# Nanobody replacements against a TACK group DUF1653 domain-containing protein

The starting design was a 120-residue nanobody modelled against a DUF1653 domain-containing protein from the TACK group. All structures and binding outcomes described here were computed, not measured.

Target sequence: MTEDKFKNEKIKLTPETGFNLVGMDYFAEPGNQLYLVEHFEMYQDALNAKKDRKNPDEYFVLYKGTGEEFFCR

Starting design: QVQLQESGGGSVQAGGSLRLSCVASGSTSGIKLMDWYRQAPGKQRELVAGIKRDGGTKYGDFVKGRFTISRDNAKNTVYLQMDSLKPEDTAVYYCAARVLRGGIYLETYWGHGTQVTVSS

Co-folded model of the target and the binder:
Amino acid sequence: MTEDKFKNEKIKLTPETGFNLVGMDYFAEPGNQLYLVEHFEMYQDALNAKKDRKNPDEYFVLYKGTGEEFFCR
Amino acid sequence: QVQLQESGGGSVQAGGSLRLSCVASGSTSGIKLMDWYRQAPGKQRELVAGIKRDGGTKYGDFVKGRFTISRDNAKNTVYLQMDSLKPEDTAVYYCAARVLRGGIYLETYWGHGTQVTVSS
């Protein structure tokens, strides 16, 4: 199931601490669409890096929320 | 949900041209990419062409400039112009839309396909 592969990608790229800026390659197949751009210790730094991208919509900030939940801005 | 309707398929002689259209309807605001795939009998489905909302494109290796994907943003429609058609292009052509949902969830919707037949 494509949703399960995508969930596994998000889990794999969610850091135990801090914040990961993650890009999405919309042309790639499920399970291989997300990629790490950079890790940040501060949320605002990750958010600024996303906003500075040419296509910010293709980037997400992943971080450990309450439990296993994923947050995106 | 997203519904996709393909049109423009048919039969043509080798060397001829066809133009496929795919109209997306329903909850279309989250569509980030629309693409064309094809599947010939006994073969695996393969990417023909895709176009992102911002205009970025990708083509399958076999296309080699013979096909051109384009879009009309206002109509939620993508087109596949197929020129210099060969018998090996005979396949069912499927439109797909990739939709970003909340929570960083990318969902793919498929059309029902349109037959393209190229005779020698």

Numbering ran sequentially along each chain, without an antibody scheme. The binder's CDR1 and CDR2 gathered around target loop residues Y26 and F27, with salt bridges from binder K32 and K52 to target D57 and E58, respectively. In CDR3, L100, I104 and L106 covered a largely hydrophobic target patch comprising F6, K10, M24, F60, L62 and C72. All replacements were in the binder, and each design was compared with the current lead, initially the starting design.

## K to R at position 52, G to N at 103

This design ranked worse and yielded no reliable pose. K52 had lain against target F27 while pairing with E58, and the G103 backbone had hydrogen-bonded to target K10. Arginine kept the positive charge, but either larger side chain may have fitted poorly.

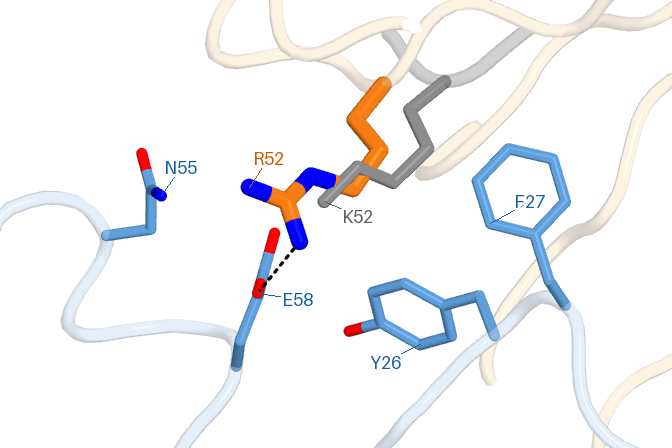
K to R at position 52 near target F27 and E58, with the old side chain gray, the new one orange and target residues blue. The close-ups each come from a single predicted structure, whose polar contacts are dashed; a bond that most other predictions lack is treated as absent in the text.

## G to I at position 56, R to K at 98, I to F at 104

These replacements were predicted to be tolerated, leaving the lead in place. I56 only grazed the target, while K98 hydrogen-bonded to the target Y26 backbone. F104 reached target F71 but gave up L62 and C72, and binder L100 lost target F60, so gains and losses may have cancelled.

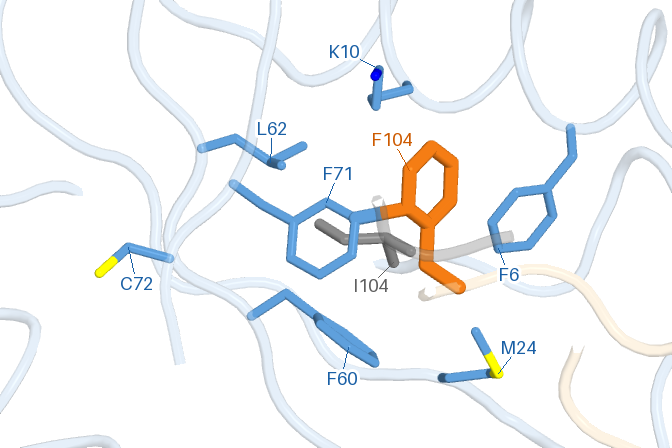
I to F at position 104, with target F6, K10, F60 and F71.

## K to I at position 32, K to F at 52, Y to N at 105, L to T at 106

Predicted binding was reduced, and no dependable pose emerged. The design removed both salt-bridging lysines, the ring resting on target E3 and the leucine contacting target F6, M24 and Y26. Any of these losses could have mattered.

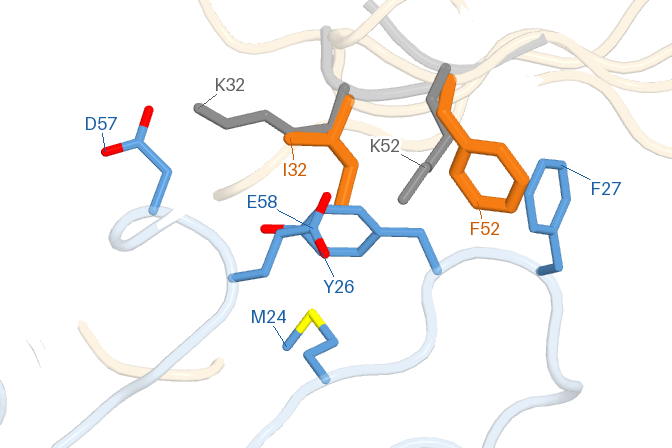
K to F at position 52 and K to I at 32, overlaid on the earlier pose, with target Y26, F27, D57 and E58.

## L to V at position 33, G to D at 103

Predicted binding was essentially unchanged, and neither replacement was kept. The smaller V33 still contacted target Y26 and F27. D103 traded a backbone hydrogen bond for a salt bridge to target K10, and binder R98 gained a hydrogen bond to the target Y26 backbone.

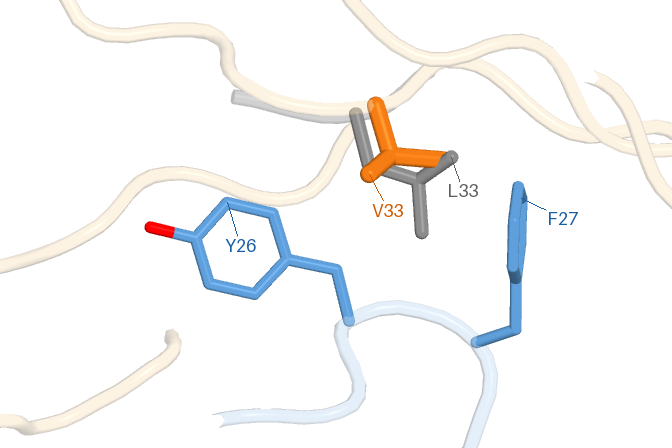
L to V at position 33, beside target Y26 and F27.

## L to Y at position 33, G to Y at 56

The design came out behind in the prediction, with its placement uncertain. L33 had nestled against target Y26 and F27, while G56 had only brushed F27. Two added rings may have crowded this loop.

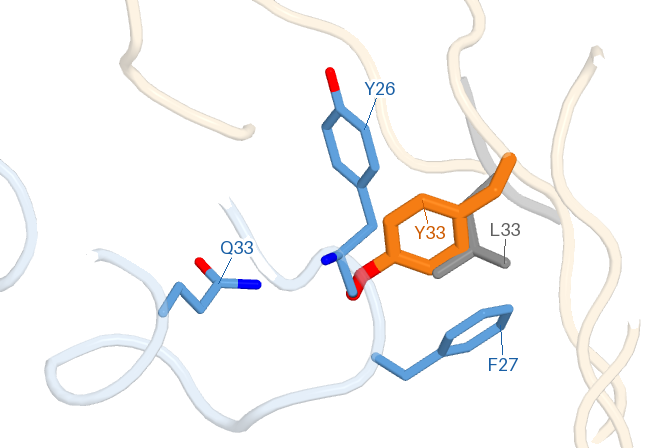
L to Y at position 33, with target Y26, F27 and Q33.

## G to S at position 50, K to R at 52, G to S at 56, K to N at 58

This CDR2 set was predicted to be damaging and gave no trustworthy pose. All four original residues had bordered target F27, the lysines most closely. Small polar side chains may have suited that ring poorly, although R52 had also appeared in an earlier weaker design.

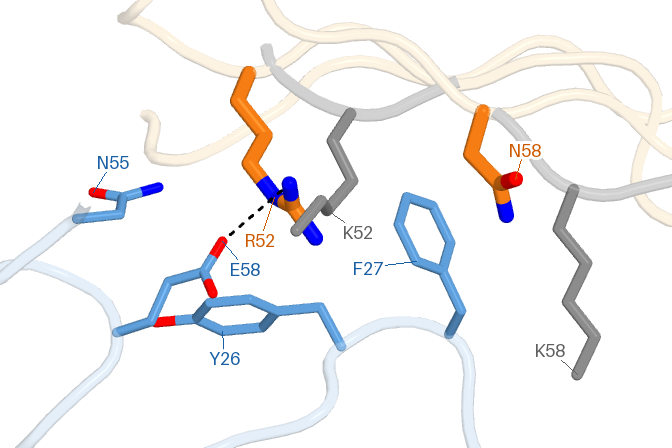
K to R at position 52 and K to N at 58, near target F27 and E58.

## K to D at position 52, L to V at 100, G to S at 103, I to P at 104

The design ranked worse and could not be placed reliably. D52 plausibly repelled target E58. V100 and P104 offered less hydrophobic reach toward target F60, and proline, alongside the loss of G103, may have constrained CDR3.

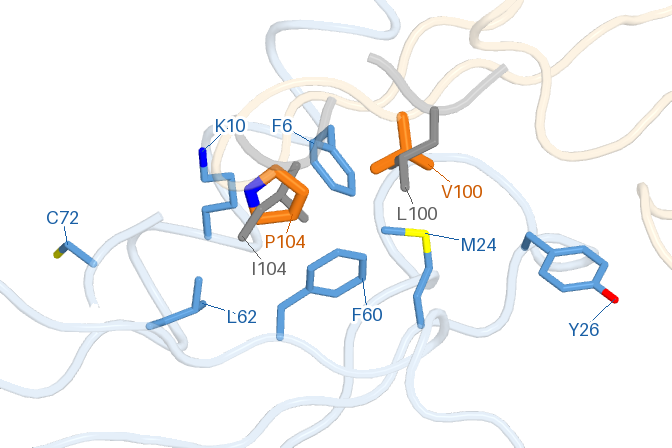
I to P at position 104 and L to V at 100, with target F6, M24 and F60.

## K to A at position 32, L to R at 33, D to E at 54

Predicted binding was reduced, with no clear pose. A32 could not pair with target D57, and R33 brought charge where leucine had met two target rings. D54 had hydrogen-bonded to target N55, and its replacement kept an acid near target E58.

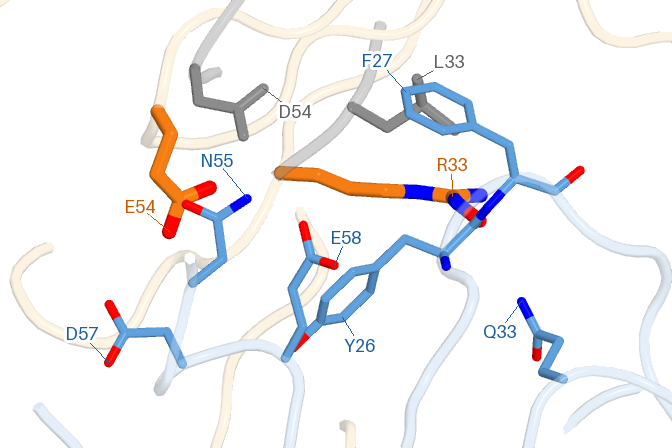
L to R at position 33 and D to E at 54, with target Y26, F27, N55 and E58.

## G to Y at position 56, Y to V at 105

This pair was predicted to be advantageous, and the design became the current lead. Y56 rested against target F27, which glycine had only skimmed. V105 gave up tyrosine's contact with target E3 and lightly touched F6. The added aromatic packing may have helped, but neither replacement was tested alone.

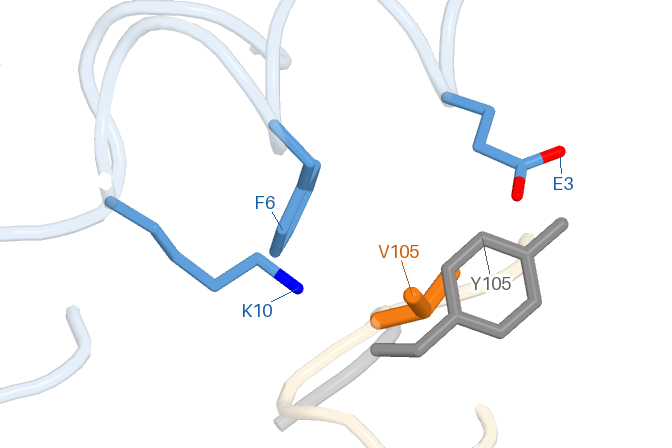
Y to V at position 105, with target E3, F6 and K10.

## K to F at position 32, G to W at 103

The design ranked far worse and lacked a credible pose. K32 had lain along target Y26, and the G103 backbone had bonded to target K10. Tryptophan may have been too bulky for this part of CDR3, though F32 could also have contributed.

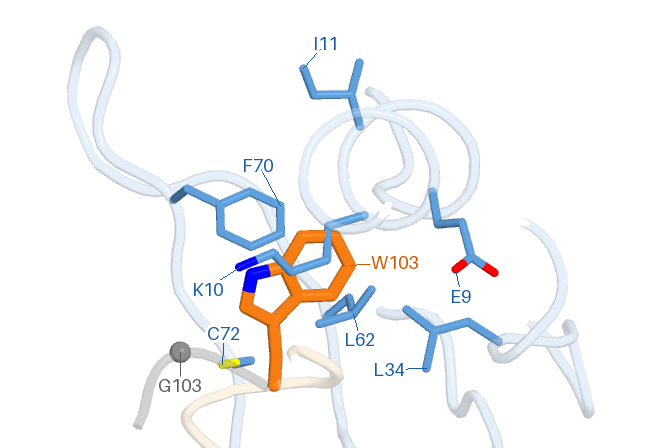
G to W at position 103, overlaid on the earlier pose, with target K10, L62 and C72.

## Y to I at position 56, R to K at 98, I to F at 104

This design came out behind in the prediction. I56 lost tyrosine's close packing with target F27, and K98 merely grazed target Y26. F104 added target L62 to its contacts, but binder L106 lost target M24, suggesting that the larger ring did not repay the other losses.

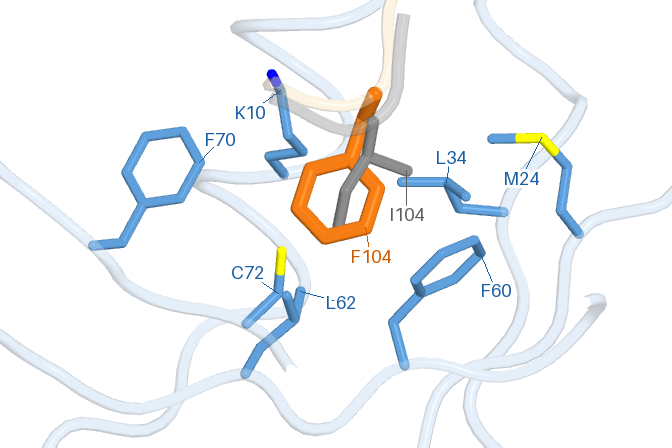
I to F at position 104, with target M24, F60, L62 and C72.

## Y to I at position 56, R to K at 98, I to F at 104, T to E at 108

Predicted binding was improved, and all four replacements entered the current lead. Only E108 distinguished this design from the preceding one, so it made the difference in this background. Whereas T108 had made no stable contact, E108 packed against and hydrogen-bonded to target T2.

K98 now bonded to the backbone of target Y26 and A28. F104 contacted target F6, K10, M24, L34, F60, L62 and C72, with a backbone hydrogen bond to K10. I56 remained peripheral, and binder L100 and L106 lost target M24. The new anchor may have helped seat CDR3.

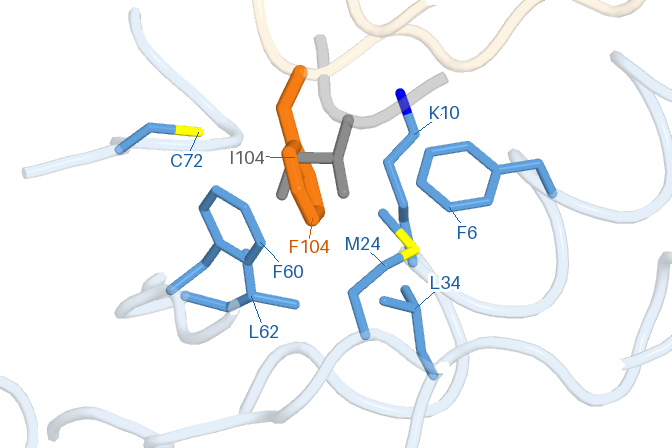
I to F at position 104, with target F6, K10, M24, L34, F60, L62 and C72.

## G to K at position 50, G to K at 103, F to W at 104

These replacements were predicted to be severely damaging, leaving no reliable pose. The glycines had sat just beside target F27 and K10, respectively. K103 may have repelled K10, and W104 may have overfilled the site that phenylalanine occupied.

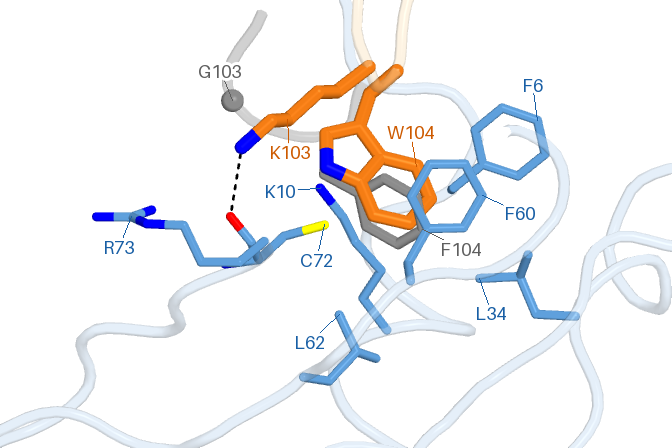
F to W at position 104 and G to K at 103, with target K10, F60 and L62.

## K to L at position 32, G to M at 50, K to F at 58, L to W at 100

The design fell far behind in the prediction, and its pose was unresolved. K32, K58 and L100 had contacted target Y26, F27 and F60, respectively, with G50 near F27. Added bulk or lost charge may have outweighed any hydrophobic gain.

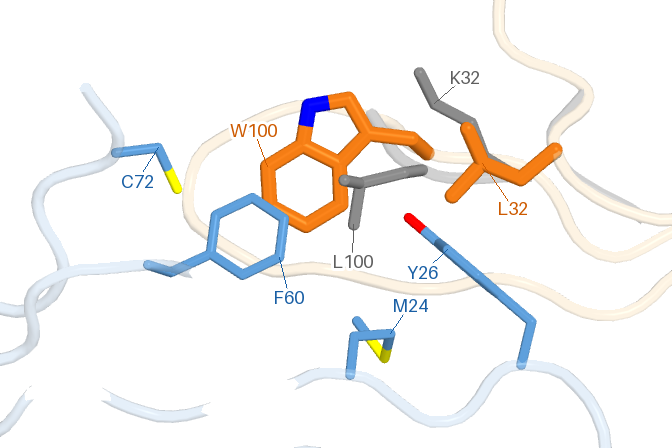
L to W at position 100 and K to L at 32, overlaid on the earlier pose, with target Y26 and F60.

## L to F at position 100, G to S at 103

Predicted binding was greatly reduced, without a convincing pose. L100 had packed against target F60, and G103 had skirted target K10. A rigid ring may have fitted poorly beside binder F104, although serine's effect could not be separated.

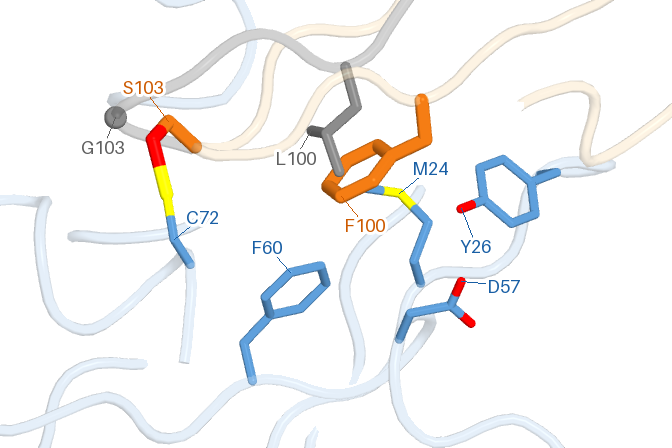
L to F at position 100 and G to S at 103, with target M24, Y26 and F60.

## R to S at position 53, R to Y at 101, E to R at 107

This design ranked better and became the current lead. E107 had sat near the like-charged target E3, whereas R107 packed against it and formed a salt bridge. Binder K98 gained a hydrogen bond to target Q33, and binder L106 regained target M24. Positions 53 and 101 made no lasting contact before or after, so charge reversal was the likeliest explanation, though it was not isolated.

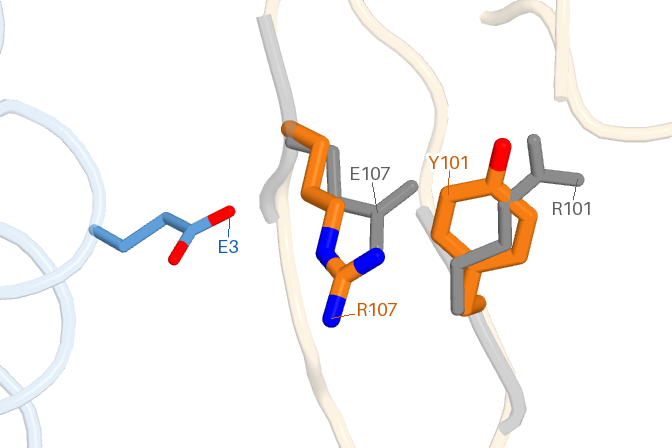
E to R at position 107 and R to Y at 101, with target E3.

## The final design and the target's preferences

That last lead was the best overall and ranked far better than the start, with a moderately confident predicted interface. It carried S53, I56, K98, Y101, F104, V105, R107 and E108.

Final design: QVQLQESGGGSVQAGGSLRLSCVASGSTSGIKLMDWYRQAPGKQRELVAGIKSDGITKYGDFVKGRFTISRDNAKNTVYLQMDSLKPEDTAVYYCAAKVLYGGFVLREYWGHGTQVTVSS

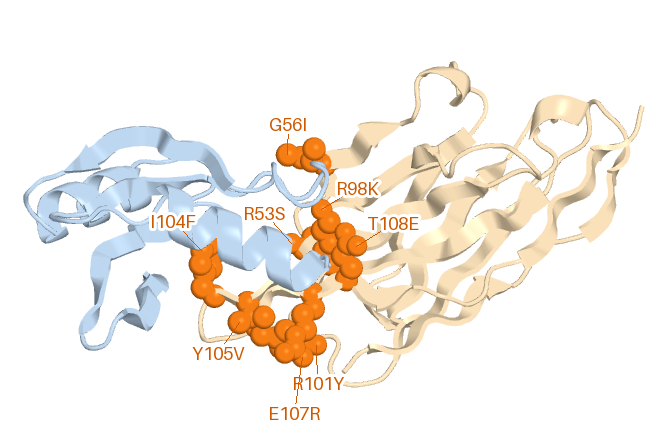
The final complex, with the target pale blue, the binder pale orange and side chains differing from the start as orange spheres.

The predictions favored a hydrophobic CDR3 core, with binder L100, F104 and L106 covering the target patch around F6, M24 and F60. Phenylalanine at 104 appeared in an improved design only together with E108, which contacted target T2. They also favored a positive residue at binder position 107 opposite target E3, and a hydrogen-bond donor at 98 for the target Y26 and A28 backbone.

Around target Y26 and F27, the predictions favored a modest aliphatic side chain at binder position 33 and retained lysines at 32, 52 and 58, with K52 pairing with target E58. Designs that replaced those lysines or G50, placed a ring at 33 or 100, or put proline or tryptophan at 104 all ranked worse. At 103, only glycine and aspartate appeared in designs that held their rank. Because replacements came in groups, these cautions applied more firmly to the combinations than to any single residue.